Engineer: A loop methionine marks the binding site on our target, pilus assembly protein CpaE from Chloroflexota.

The target sequence: MISLELAHQLKGAGLHWQPALNDFFAIPDRGMDELVFVISDLLATLETLHSQEIVAFQGASEWALDDLATGELVWLPREDQVRQALEAALWDRGCQALRLDSDPEGDRCSFELQNQAFTFRAVPADEAYADALLHLLKL

The starting minibinder, our first template: SRERRRELRERIVREAEAEAERIIAESGDPDAKPYKVGLALKDPNTYQILILIRKDGKVEPYAFKSITKAELQQ

Computed backbone of the complex, before any changes:
Amino acid sequence: MISLELAHQLKGAGLHWQPALNDFFAIPDRGMDELVFVISDLLATLETLHSQEIVAFQGASEWALDDLATGELVWLPREDQVRQALEAALWDRGCQALRLDSDPEGDRCSFELQNQAFTFRAVPADEAYADALLHLLKL
Amino acid sequence: SRERRRELRERIVREAEAEAERIIAESGDPDAKPYKVGLALKDPNTYQILILIRKDGKVEPYAFKSITKAELQQ
Repeated sequence: MISLELAHQLKGAGLHWQPALNDFFAIPDRGMDELVFVISDLLATLETLHSQEIVAFQGASEWALDDLATGELVWLPREDQVRQALEAALWDRGCQALRLDSDPEGDRCSFELQNQAFTFRAVPADEAYADALLHLLKL
Repeated sequence: SRERRRELRERIVREAEAEAERIIAESGDPDAKPYKVGLALKDPNTYQILILIRKDGKVEPYAFKSITKAELQQ
């Protein structure tokens, strides 16, 4: 899983989140900044209230936490979701290939944009994909 | 099944409510407020059920029970 710091940076750079079942998220500025929550059909459910997408928690109804607008949350994309977002960003820019190379020292993702080579190395691969995605979102 | 999922949810919430009342009573804090139940990642295959209690404008999470990813998706 990518770090909470990197997840915050991706959101700040404009990473779009379409919330769905089994997605992970953080709740900032409520004393729970270090926790990673999951959207489920059991305890923290995705619902629509007053034309706004929210995460609904079970329990007493008087808490502000009951109805968290998804725009207030920080998405922690799974590795496959980070890779898919990176691919979408690359394909939109005319890139036609994304490579991942693994060795004992870590993972490296690489691609070419406008005849320039880019390489992002991290441990593990989701961090490498996320570093690359963050670079593209800041362009 | 949908009925088994509903029964699981209702049991978890009922048990978490009882535990939350115990936590609040034992704290002796008159400002401890109603709870919510959260579901947080514990490890790649396990989720932590959390009891969330509001105290003085803060939320304090308490570990309750764990549930596996497989159990959640049944």

Analyst: Every structure and outcome here is computed, not measured. The binder's first strand pairs with the target backbone, while its first helix covers target L42 and L43.

Engineer: Step one is L8K/I49V/D56G. Binder L8 touches target L42, I49 touches target L43, and D56 has no steady partner. Does the variant retain less affinity?

Analyst: Yes, far less is predicted. No reliable pose emerges, so the cause is uncertain, though lysine may suit a leucine neighbour poorly.

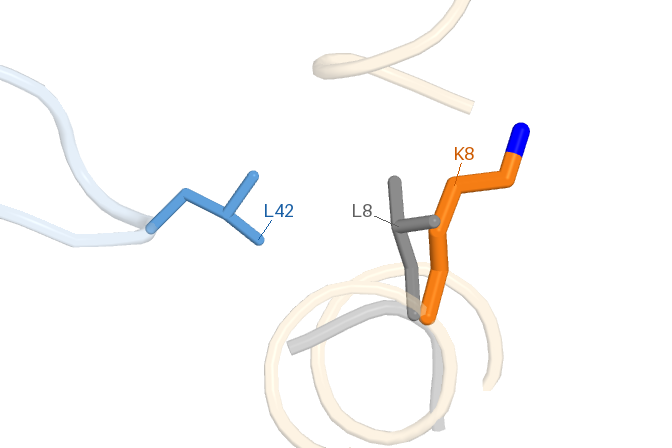
L8K overlaid on the earlier pose, with the old side chain gray, the new one orange and target L42 blue. These views use one predicted model apiece and draw its polar contacts as dashes; the text follows the consensus of the predictions, so the two can differ.

Engineer: Say we make A40V, where the first-strand alanine grazes target V36 and F37. Gain, loss or no real change?

Analyst: A predicted gain, and this becomes the template. Valine packs against both, probably filling hydrophobic space that alanine leaves open.

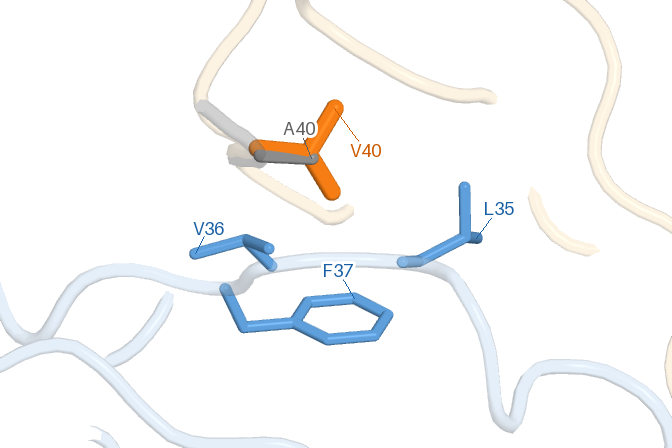
A40V beside target L35, V36 and F37.

Engineer: Binder E21 lies near the like-charged target E62, and L50 rests on target L35. Would E21D/L50F improve things?

Analyst: Probably not; it looks far worse, with no dependable pose. Phenylalanine may be too bulky, but the edits cannot be separated.

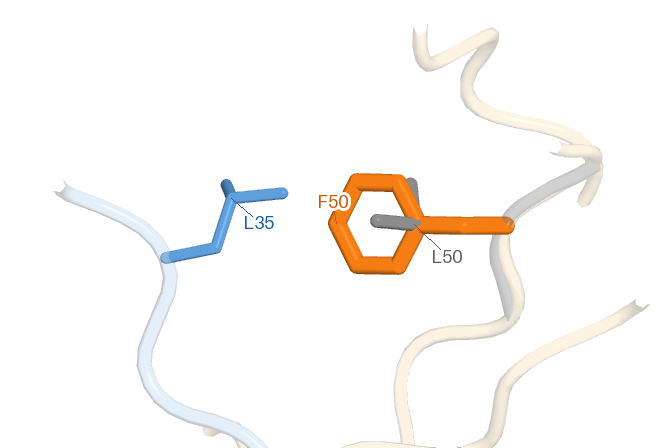
L50F overlaid on the earlier pose beside target L35.

Engineer: In A20L/K36M/V40Y, A20 touches target W63, K36 contacts target F57 and hydrogen-bonds to its backbone, and V40 meets target V36 and F37. Is affinity lower?

Analyst: Yes, predicted affinity is far lower, and placement is uncertain. Methionine cannot replace lysine's hydrogen bond, and the other edits may crowd the interface.

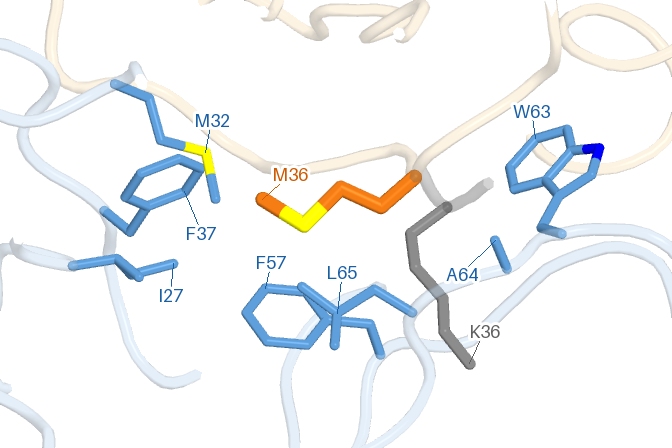
K36M among target residues including M32, F37, F57 and W63.

Engineer: Suppose we make L50Y/R54N. L50 contacts target L35, and R54 forms a salt bridge with target D66. Gain, loss or neither?

Analyst: A large predicted loss, without a trustworthy pose. A ring at binder position 50 is again suspect, but so is the missing charge.

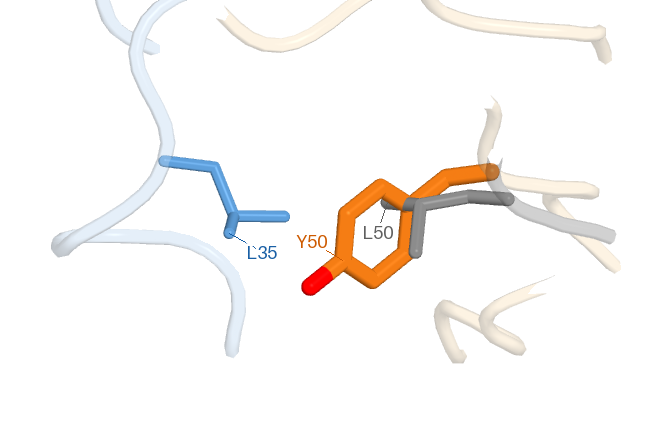
L50Y beside target L35.

Engineer: Binder V59, on the third strand, leans on that loop methionine, target M32. Would V59Y help?

Analyst: Probably not; it looks far worse. This template apparently accommodates the ring poorly, though no reliable contacts show why.

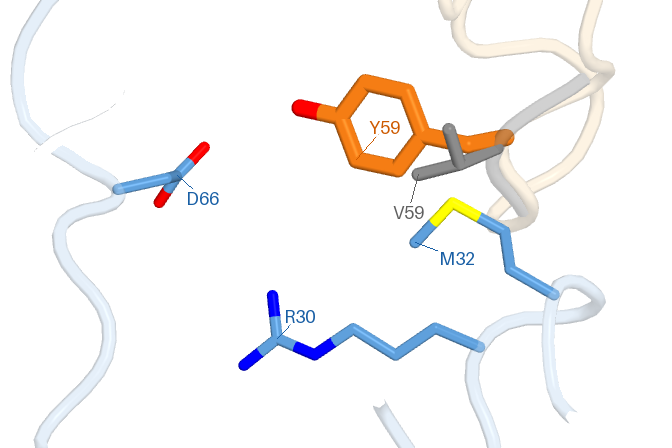
V59Y overlaid on the earlier pose near target R30, M32 and D66.

Engineer: Next is R5E/R9L/V40A. R5 pairs with target D41 and touches L42, R9 meets target L42 and Q58, and V40 covers target V36 and F37. Does affinity drop?

Analyst: Yes, it is predicted to. The pose shifts, binder E5 has no steady contact, and L9 and A40 only graze the target. Reversing the charge facing target D41 and thinning the packing could both contribute.

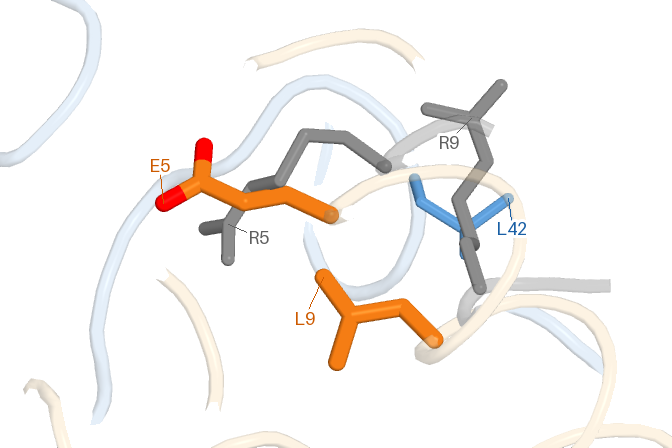
R9L and R5E near target L42, with the old binder overlaid on the new pose.

Engineer: Take G38Y/L39F/L72V. G38 skims target F37, L43 and F57. L39 pairs backbones with target V38 and packs against it and L43, while L72 touches target L42. Gain, loss or no change?

Analyst: A large predicted loss, with no convincing pose. Adjacent rings may keep the binder's strand from approaching closely enough to pair.

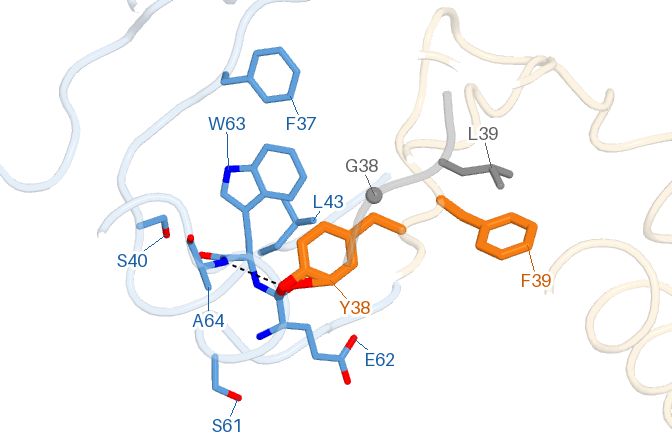
G38Y and L39F among target residues including F37, L43 and W63.

Engineer: Would L39H alone improve on that leucine against target V38 and L43?

Analyst: Probably not; it looks far worse and cannot be placed reliably. A polar ring likely matches those aliphatic side chains badly.

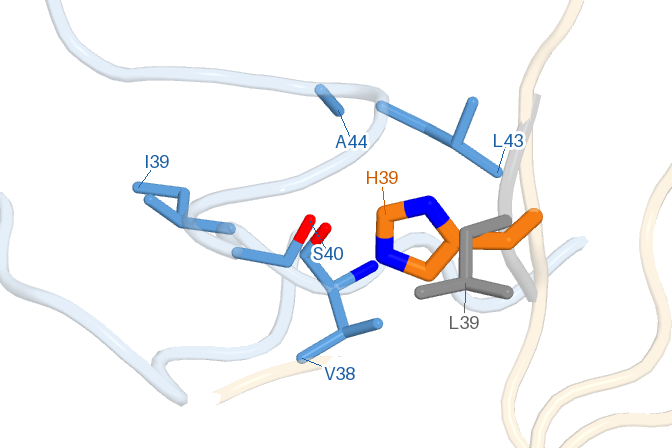
L39H overlaid on the earlier pose near target V38, S40 and L43.

Engineer: In E17I/Y35H/V59Q, E17 touches target A60, Y35 hydrogen-bonds to target R30, and V59 meets target M32. Is less affinity retained?

Analyst: Yes, far less in the prediction, and the pose is unresolved. Glutamine may suit the methionine poorly, but any of these edits could be responsible.

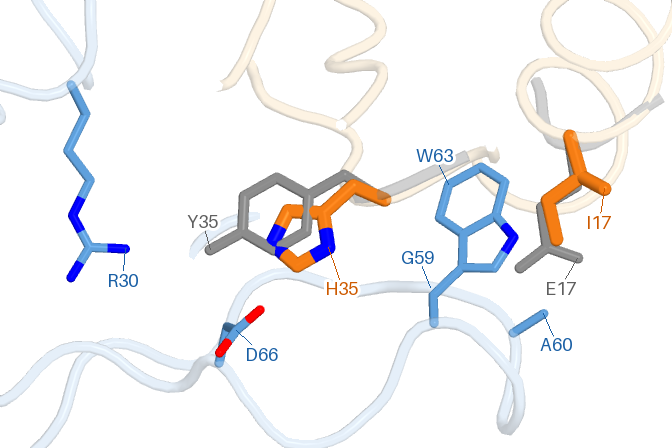
Y35H and E17I overlaid on the earlier pose near target R30, G59 and A60.

Engineer: Say we make R9L/E17T. R9 lies against target L42 and Q58, and E17 against target A60. Which way does binding go?

Analyst: A large loss is predicted. Binder L9 keeps only target L42, T17 has no steady partner, and the pose shifts. Binder I12 and I49 lose target L43, suggesting the helix edits disturb the wider fit.

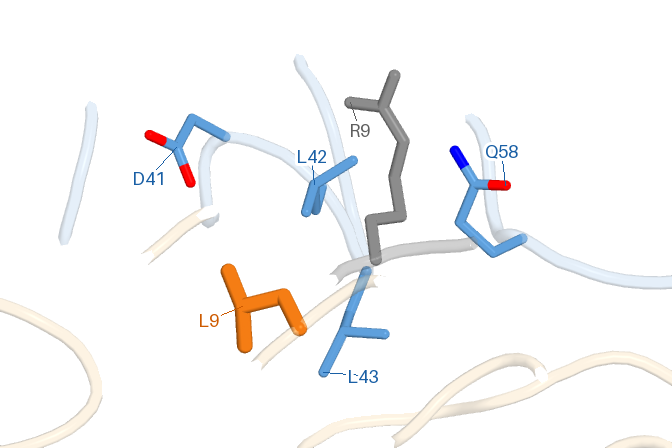
R9L beside target D41, L42, L43 and Q58.

Engineer: Binder L52, on the second strand, contacts target M32. Would L52W be better?

Analyst: Probably not; it looks far worse, with no credible pose. Tryptophan is presumably too large for the space.

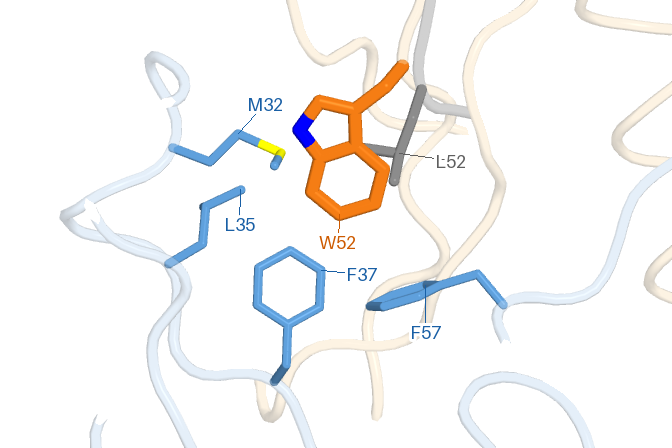
L52W overlaid on the earlier pose among target M32, L35, F37 and F57.

Engineer: In V59Y/A63P, V59 touches target M32 and A63 has no steady contact. Does this variant retain less affinity?

Analyst: No, it is predicted to hold more, and becomes the template. Binder Y59 packs against target M32, hydrogen-bonds to D66 and pairs backbones with R30. Since V59Y alone fares badly, proline makes the difference here, perhaps by reshaping the third strand, as it has no steady target contact itself.

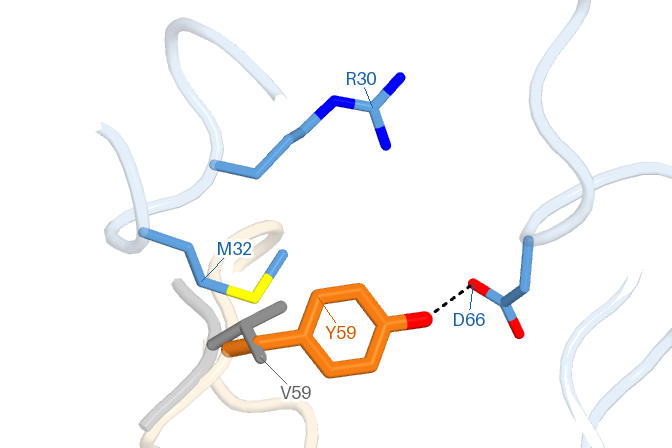
V59Y beside target R30, M32 and D66.

Engineer: Suppose we add Y35W/V40A/A70E. Y35 now covers target G59 and A60, pairing backbones with A60. V40 meets target L35, V36 and F37, and A70 has no steady partner. Gain, loss or neither?

Analyst: No real change is predicted, so the template stays. Binder W35 keeps tyrosine's contacts, A40 merely brushes the target, and E70 adds none. Tryptophan might offset the lost valine, but that is not isolated.

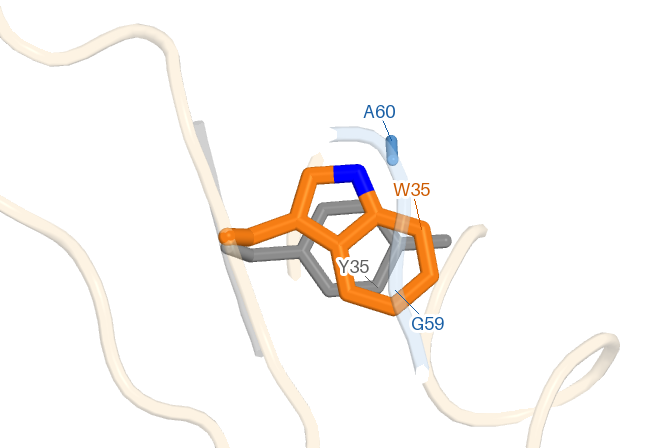
Y35W beside target G59 and A60.

Engineer: Binder V37 touches target L43 and pairs backbones with target Q58. Would V37E help?

Analyst: Probably not; it looks far worse. Glutamate keeps both contacts and hydrogen-bonds to the target G59 backbone, but the pose shifts and binder L52 loses target M32 and F37. A charge beside leucine likely costs more than the bond repays.

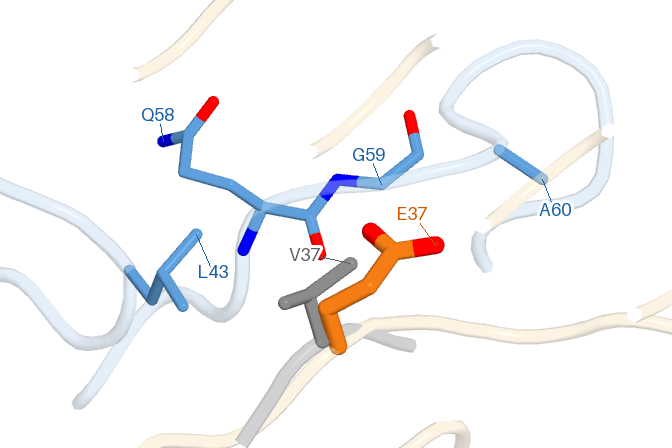
V37E beside target L43, Q58, G59 and A60.

Engineer: In A32W/Y35W/I49L, A32 has no steady contact, Y35 lies on target G59 and A60, and I49 meets target L43. Is affinity lower?

Analyst: No, predicted affinity is higher, making this the template. Binder W32 reaches target A60, W35 preserves the earlier contacts, and L49 only grazes target L43. Broad rings may cover the target's small glycine and alanine well, though no single edit can take credit.

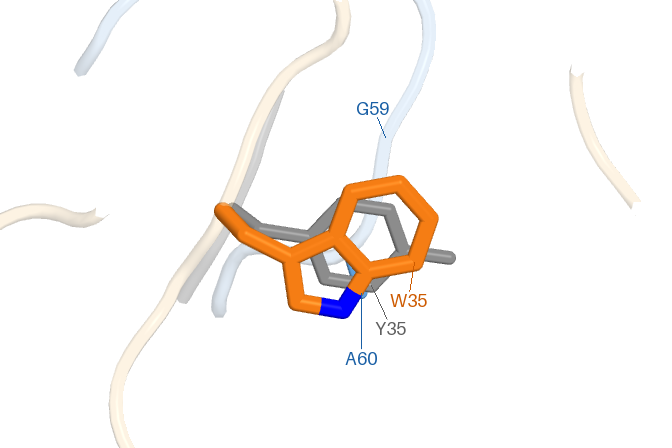
Y35W against target G59 and A60.

Engineer: Say the next step is L8M/R9G/R54E. L8 touches target L42, R9 meets target L42 and Q58, and R54 forms its salt bridge with target D66. Gain, loss or no change?

Analyst: No real change is predicted, and the template stays. Binder M8 still packs against target L42, G9 hardly reaches it, and E54 sits near the like-charged target D66. Both arginines seem dispensable here, though the contacts don't explain why.

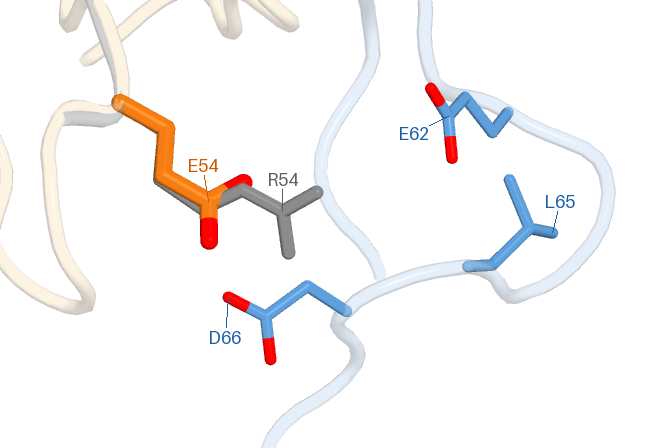
R54E near target E62, L65 and D66.

Engineer: Which design comes out best overall?

Analyst: The one carrying A32W/Y35W/A40V/I49L/V59Y/A63P. It is predicted to bind far better than the start, with a confidently modelled interface.

Its sequence: SRERRRELRERIVREAEAEAERIIAESGDPDWKPWKVGLVLKDPNTYQLLILIRKDGKYEPYPFKSITKAELQQ

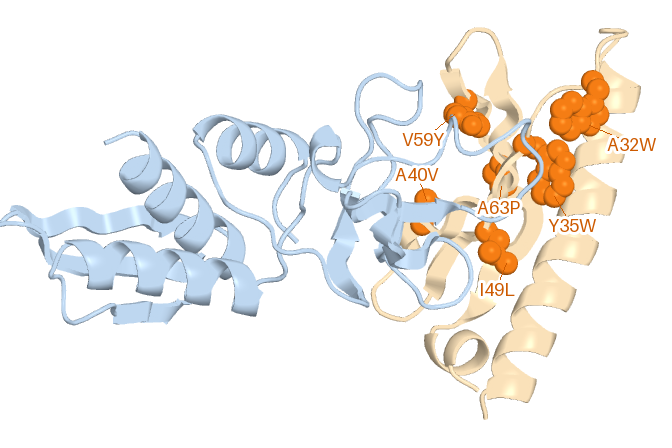
The final complex, with the target pale blue, the binder pale orange and side chains changed from the start as orange spheres.

Engineer: So what does this target want from a binder?

Analyst: The predictions favor a strand that pairs with the backbone of target V36, V38, Q58 and A60 and carries aliphatic side chains at binder positions 37, 39, 40 and 41. Around it, they favor leucines at 50 and 52 against target L35 and M32, and a helix covering target L42 and L43. Binder tryptophans at 32 and 35 over target A60 are favored as a set with I49L, and Y59 at the methionine loop only alongside P63.

They disfavor glutamate at binder position 37, histidine at 39 and tryptophan at 52. Rings at 38, 39, 40 and 50 also look risky, although the evidence on tyrosine and phenylalanine there comes only from combined edits.